# Mutating a minibinder against Protein HRI1

The target was Protein HRI1 from Sordariales, possibly a single domain of it.

Target sequence: MGDISIREYIRWLPDPPSEPTSTIVLTSPERRFVDIRILREPEPSPDGILPPSSLDWAIAGTSTSTSSSTPGSSSPSHSTWTHWIDSRHPLNPESFSDAGDMYPQPDGTVLERGSMVNPSTSILTKYEELWRDEPVVPDHLNSEGKPVCVVLELGRGEGEGGKKRGMVVRLGQYCQALVRDGDSVLVERMRWDGETGMWVRLVRIGEGEMPVEWAAYFGGEATVGDEVKVGGDVWTVVERC

Starting binder sequence: MSLRERAQAILDRILEDEDGVLDPERARRELAEVIPGDFRMAVVAQDGRRILLLDPPDPDSPDGKRVTLKVKDLR

Modelled complex:
Amino acid sequence: MGDISIREYIRWLPDPPSEPTSTIVLTSPERRFVDIRILREPEPSPDGILPPSSLDWAIAGTSTSTSSSTPGSSSPSHSTWTHWIDSRHPLNPESFSDAGDMYPQPDGTVLERGSMVNPSTSILTKYEELWRDEPVVPDHLNSEGKPVCVVLELGRGEGEGGKKRGMVVRLGQYCQALVRDGDSVLVERMRWDGETGMWVRLVRIGEGEMPVEWAAYFGGEATVGDEVKVGGDVWTVVERC
Amino acid sequence: MSLRERAQAILDRILEDEDGVLDPERARRELAEVIPGDFRMAVVAQDGRRILLLDPPDPDSPDGKRVTLKVKDLR
Repeated sequence: MGDISIREYIRWLPDPPSEPTSTIVLTSPERRFVDIRILREPEPSPDGILPPSSLDWAIAGTSTSTSSSTPGSSSPSHSTWTHWIDSRHPLNPESFSDAGDMYPQPDGTVLERGSMVNPSTSILTKYEELWRDEPVVPDHLNSEGKPVCVVLELGRGEGEGGKKRGMVVRLGQYCQALVRDGDSVLVERMRWDGETGMWVRLVRIGEGEMPVEWAAYFGGEATVGDEVKVGGDVWTVVERC
Repeated sequence: MSLRERAQAILDRILEDEDGVLDPERARRELAEVIPGDFRMAVVAQDGRRILLLDPPDPDSPDGKRVTLKVKDLR
């Protein structure tokens, strides 16, 4: 059914763990993902509107997992995340990818271990990230008791050169969106609030229109291949479950 | 007048007549007079206000493509 993954901490070895961000990754059943990492702010913003400096990292793309290639090993699975949109590498995201070893924990969390350049120090550093999955639940607007997953894309199959690219993933009670336009990005996160019976915007960075509300309110009736025009852009439904 | 402007005018009239309250059945009925084909509507929260989200067919693309309109902040 896809995964809603919330980062509980990052640890740059040998330092103790911390969580400076609100990091949520939505991964569709076909392994398309939107990973949005927002720096924690001293005070909340009205309607989730934040400055660009609040964006730690936003990535959209696809993921894969493979077993260890070492025979007889009880080693973890190995995950690779291919970047199609990357706020840190907006003009050439495909030249970059992430990989890590994934260790399921007895409490249901997953420990990710790897090495990457620590952006604070610019030094290649071993890291650990601990992830907790949130259950995928329906929003009760257009669902017959089943969670909705829908993915829309903008710009797939277009040439290179900074052309606009976008991905929206709605998975159950969450919807996250990421657009790259040239060397800038537009980010949004929405969540279903069962108490008010409405979708609430939690994060918005940048200006422009994306079909986030469309996915949230109308995505349950979408069919793969549907095209949705928003703000002069044509988005395509590429996944529906 | 664009489809959004025509829809906005209808909603303005409804809100004026109903003292700021949106009757969803009246809204759907009157919007159907200016929106060609089937459409869906939802009230969404944005920027501390409520707006009406419409999903009408794109008049420039009759092959089932849709355009998303955001009209009138509702309070």

All structures and effects on binding described here were calculated, not measured.

## 1. Asp55→Phe + Lys70→Asp

In the starting binder, loop residue Asp55 rested against target Phe218, while Lys70, on the third strand, formed a salt bridge with target Glu213. The double mutation was predicted to impair binding. No reliable pose emerged, so new contacts could not be assigned. An aspartate might repel Glu213, but neither mutation could be blamed individually.

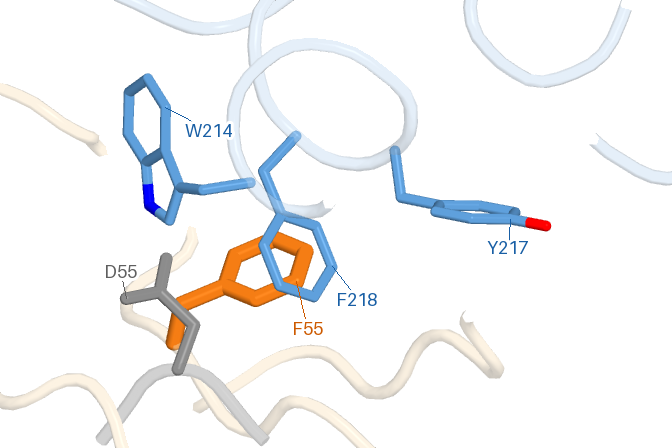
Asp55→Phe overlaid on the earlier pose, with the old side chain gray, the new one orange, and target Trp214, Tyr217 and Phe218 blue. Dashes in these pictures mark polar contacts in a single prediction; the description keeps to bonds found in a majority of the models.

## 2. Asp55→Tyr

Tyrosine alone replaced the binder's aspartate beside target Phe218. This variant scored below the starting sequence, which remained the working design. Its placement was uncertain. Although aromatic rings often pack well together, this loop may have lacked room for one.

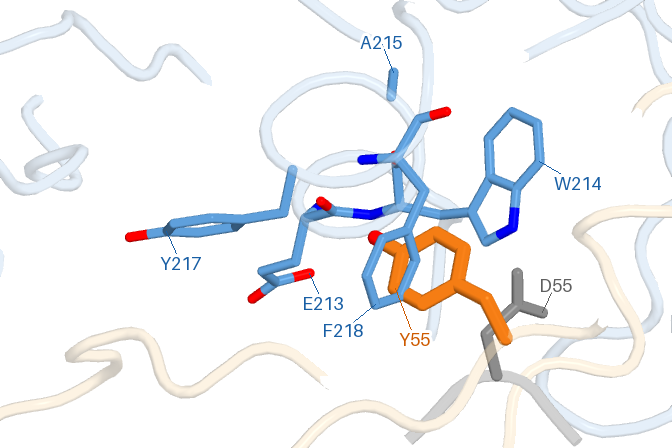
Asp55→Tyr superimposed on the earlier pose, near target Trp214, Tyr217 and Phe218.

## 3. Val44→Ala

Val44, on the binder's first strand, lay against target Tyr217. Shortening it to alanine was predicted to impair binding, and left no dependable model of the complex. The loss of two methyl groups probably removed useful nonpolar contact with the ring.

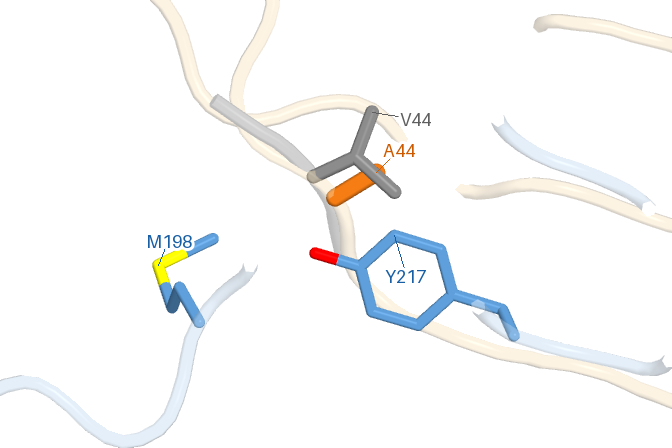
Val44→Ala with target Met198 and Tyr217.

## 4. Arg40→Ala + Gly48→Glu

Binder Arg40 touched target Phe218, hydrogen-bonded to its backbone and formed a salt bridge with target Glu221. Gly48, in another binder loop, only grazed target Asp47. With both mutated, the variant scored below the working design and had no well-defined pose. Alanine could have forfeited the arginine's contacts, or glutamate could have repelled target Asp47.

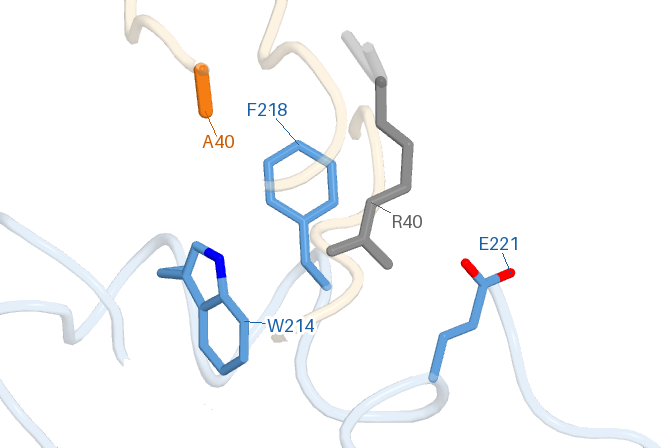
Arg40→Ala laid over the earlier pose, with target Trp214, Phe218 and Glu221.

## 5. Asp55→Gln

Glutamine, polar but uncharged and one carbon longer, replaced the binder's aspartate next to target Phe218. The mutation was predicted to impair binding, and the binder could not be placed reliably. Aromatic bulk was therefore unlikely to be the whole difficulty: aspartate's short reach, its charge or both may have mattered.

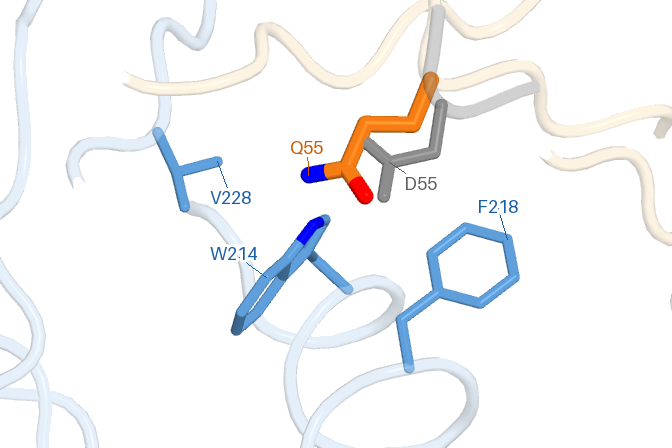
Asp55→Gln on the earlier pose, beside target Trp214, Phe218 and Val228.

## 6. Ala45→Gly

Ala45, on the binder's first strand, made only glancing contact with target Met198. The glycine variant scored below the working design, with its pose unresolved. So marginal a contact hardly explained the result; glycine's flexibility may instead have destabilized the strand.

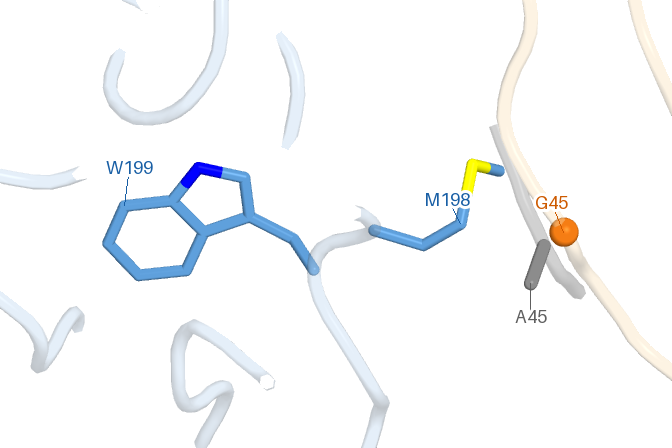
Ala45→Gly near target Met198 and Trp199.

## 7. Asp58→Pro

Binder loop residue Asp58 formed a salt bridge with target Lys229. Proline here was predicted to impair binding, so the starting sequence was again retained. No trustworthy pose was obtained. Proline cannot pair with a positive charge, and its ring may also have distorted the loop.

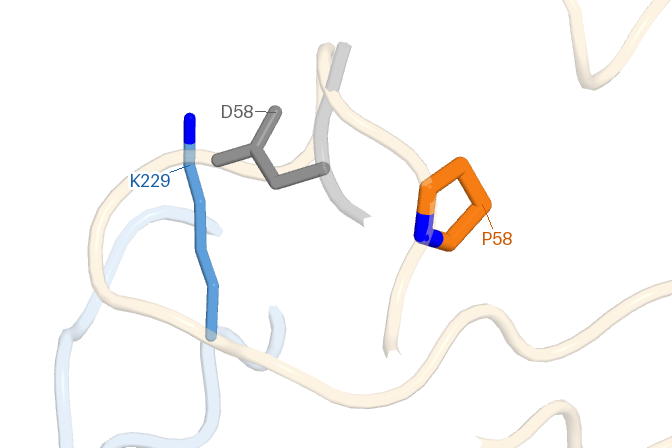
Asp58→Pro overlaid on the earlier pose, with target Lys229.

## 8. Val44→Ile

Isoleucine added one carbon to the binder side chain touching target Tyr217. The variant scored above the starting sequence and became the working design. Ile44 kept the Tyr217 contact and also reached target Glu213. Like valine, isoleucine branches at the β-carbon and suits a strand. Together with the alanine result, this suggested that fuller nonpolar packing helped here.

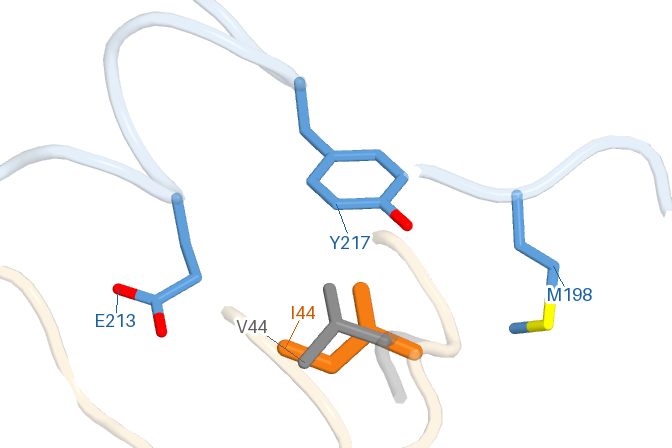
Val44→Ile among target Met198, Glu213 and Tyr217.

## 9. Asp55→Tyr

With Ile44 in place, binder Asp55, the neighbor of target Phe218, was again changed to tyrosine. The result scored far below the working design and gave no convincing pose. Better packing at position 44 apparently did not offset a large, neutral residue at 55.

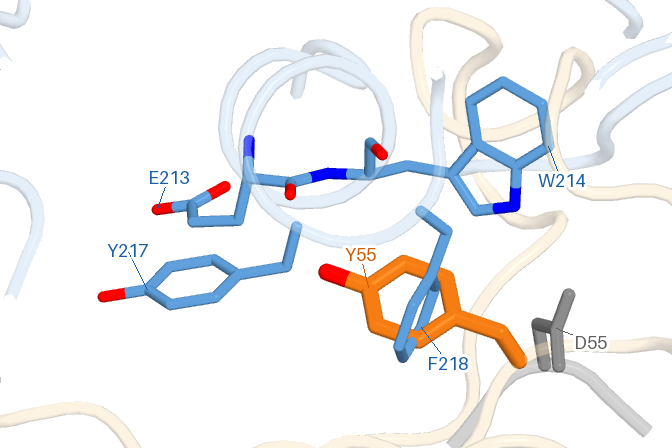
Asp55→Tyr superimposed on the earlier pose, with target Glu213, Trp214, Tyr217 and Phe218.

## 10. Arg66→Asp

Arg66, on the binder's third strand, made backbone-to-backbone hydrogen bonds with target Glu227 and Lys229. Aspartate was predicted to impair binding severely, and the bound arrangement became uncertain. Backbone bonds do not require a particular side chain, but aspartate is a poor strand former and may have disturbed the pairing. Repulsion from Glu227 was another possibility.

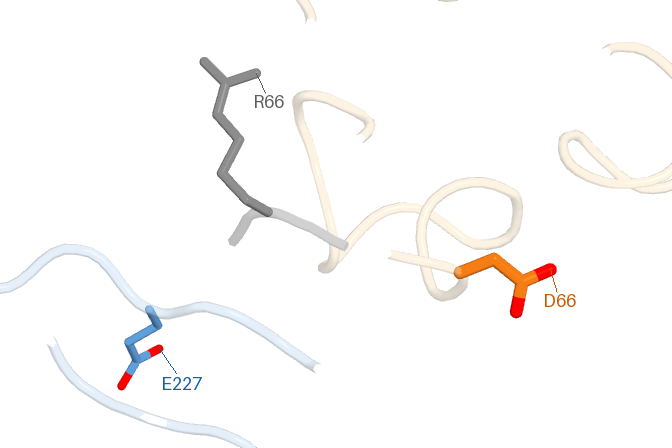
Arg66→Asp laid over the earlier pose, beside target Glu227.

## 11. Leu53→Phe

From the binder's second strand, Leu53 nestled against target Glu213, Tyr217 and Phe218. The phenylalanine variant scored far below the working design. Its contacts could not be established, but a rigid ring plausibly crowded a site that the smaller leucine already fitted.

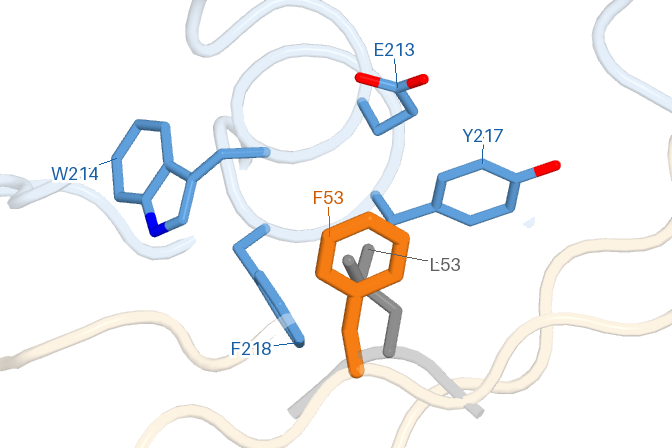
Leu53→Phe with target Glu213, Trp214, Tyr217 and Phe218.

## 12. Asp55→Tyr + Lys65→Arg

Binder Asp55 adjoined target Phe218, while loop residue Lys65 touched target Val234 and formed a salt bridge with target Glu227. Together, the mutations were predicted to impair binding greatly, and no clear pose was found. Tyrosine was the likelier cause, since it had been very damaging alone and arginine preserved the charge at 65.

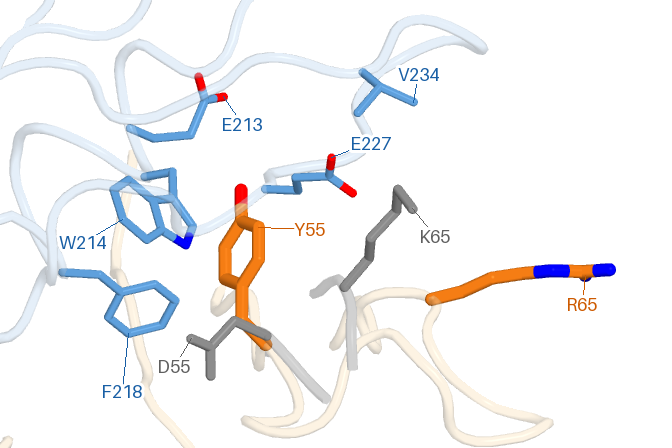
Asp55→Tyr + Lys65→Arg with target Trp214, Phe218, Glu227 and Val234.

## 13. Arg66→Lys + Thr68→Arg

Both binder residues hydrogen-bonded through their backbones to a target strand, Arg66 to Glu227 and Lys229, and Thr68 to Lys229. The variant scored far below the working design and lacked a credible pose. Replacing strand-favoring threonine with a long, positive side chain near Lys229 may have upset the pairing, although the lysine at 66 could also have contributed.

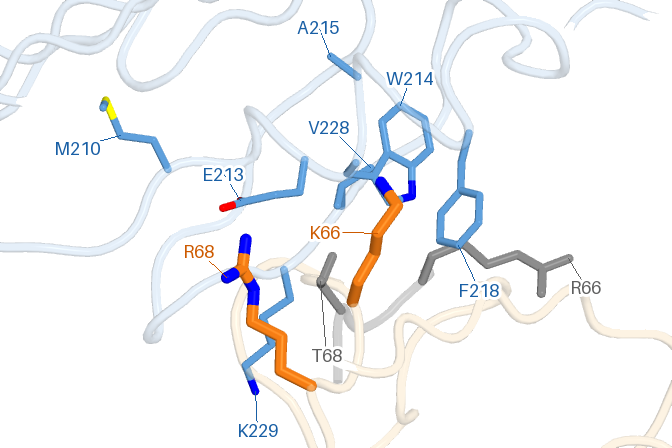
Arg66→Lys + Thr68→Arg on the earlier pose, near target Glu213, Trp214, Val228 and Lys229.

## 14. Arg40→Lys + Lys65→Arg

Binder Arg40 lay against target Phe218 and Glu221, with a hydrogen bond to the former's backbone and a salt bridge to the latter. Binder Lys65 contacted target Glu227 and Val234. Exchanging the two basic residues was predicted to improve binding greatly, and both mutations joined Ile44 in the working design.

Lys40 still touched Phe218 and Glu221 but lost the hydrogen bond and salt bridge. Arg65 kept the lysine's contacts, including its salt bridge to Glu227. Elsewhere, binder Asp55 gained a hydrogen bond to target Trp214. The loops may have settled into a better fit, although the contacts did not fully explain so large a gain. Neither mutation was tested alone, so the credit belonged to the pair.

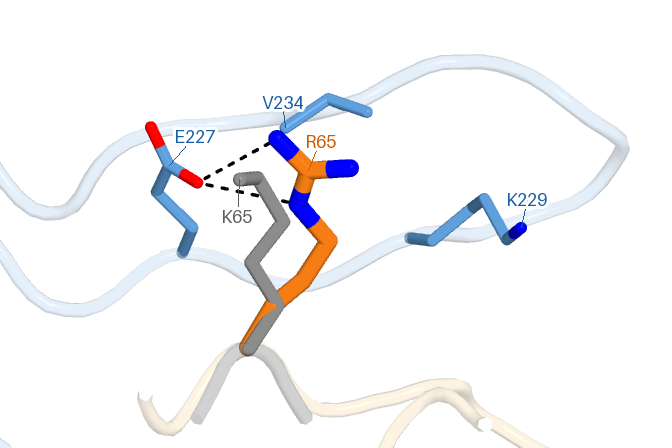
Lys65→Arg beside target Glu227, Lys229 and Val234.

## 15. Asp55→Tyr

Binder Asp55 now rested against target Trp214 and Phe218 and hydrogen-bonded to the tryptophan. With tyrosine in its place, the variant scored far below the working design and could not be positioned with confidence. The hydrogen bond was probably lost, but tyrosine had also fared poorly before that bond appeared, again suggesting a need for small size or negative charge.

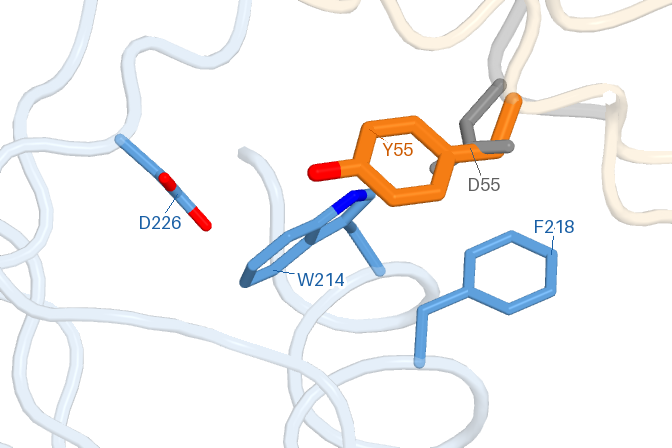
Asp55→Tyr near target Trp214, Phe218 and Asp226.

## 16. Val34→Ile

Val34, in the binder's second helix, had no persistent contact with the target. Isoleucine was predicted to impair binding and was not kept. Ile34 made no lasting contact either, yet binder Asp55 lost its hydrogen bond to target Trp214, while binder Arg65 gained contact with target Lys229. The extra bulk may have shifted the interface indirectly through the binder's own packing.

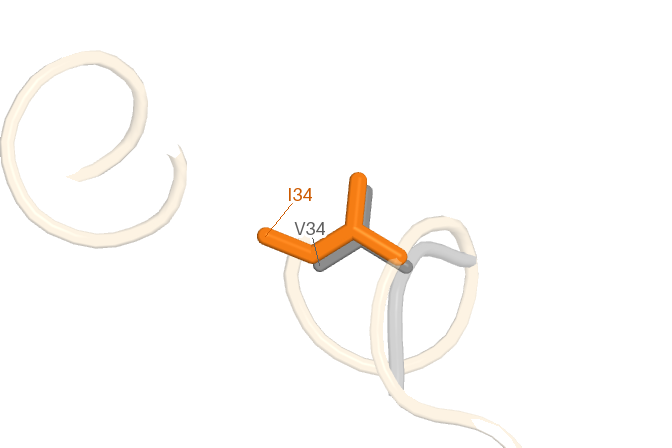
Val34→Ile, with no target residue near enough to be shown.

## The final design and what the target favors

The best design carried Arg40→Lys + Val44→Ile + Lys65→Arg. It scored far above the starting sequence, and its interface was predicted with confidence.

Final binder sequence: MSLRERAQAILDRILEDEDGVLDPERARRELAEVIPGDFKMAVIAQDGRRILLLDPPDPDSPDGRRVTLKVKDLR

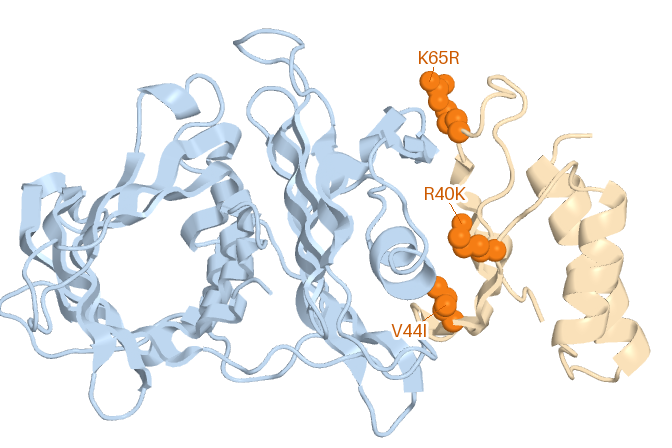
The final complex, with the target pale blue, the binder pale orange and the side chains that differ from the start as orange spheres.

The predictions favored closely fitted aliphatic side chains against the target's helical patch of Glu213, Trp214, Tyr217 and Phe218. Binder Ala42, Ile44 and Leu53 supplied this packing, with isoleucine preferred over valine or alanine at 44, and leucine over phenylalanine at 53. Beside them, position 55 did best as a short, acidic aspartate.

The modelled interface also relied on backbone pairing of binder Arg66 and Thr68 with the target strand bearing Glu227 and Lys229. Complementary charges surrounded these contacts: binder Asp58 and Asp60 met target Lys229, binder Arg65 met Glu227, binder Lys70 met Glu213, and binder Asp47 met Arg201. Lysine at 40 and arginine at 65 were favored as a pair.

The predictions argued against larger neutral residues at 55, glycine at 45, proline at 58, aspartate at 66 and extra bulk at 34. Overall, they favored preserving the strands and charges while making small adjustments to side-chain shape at the interface.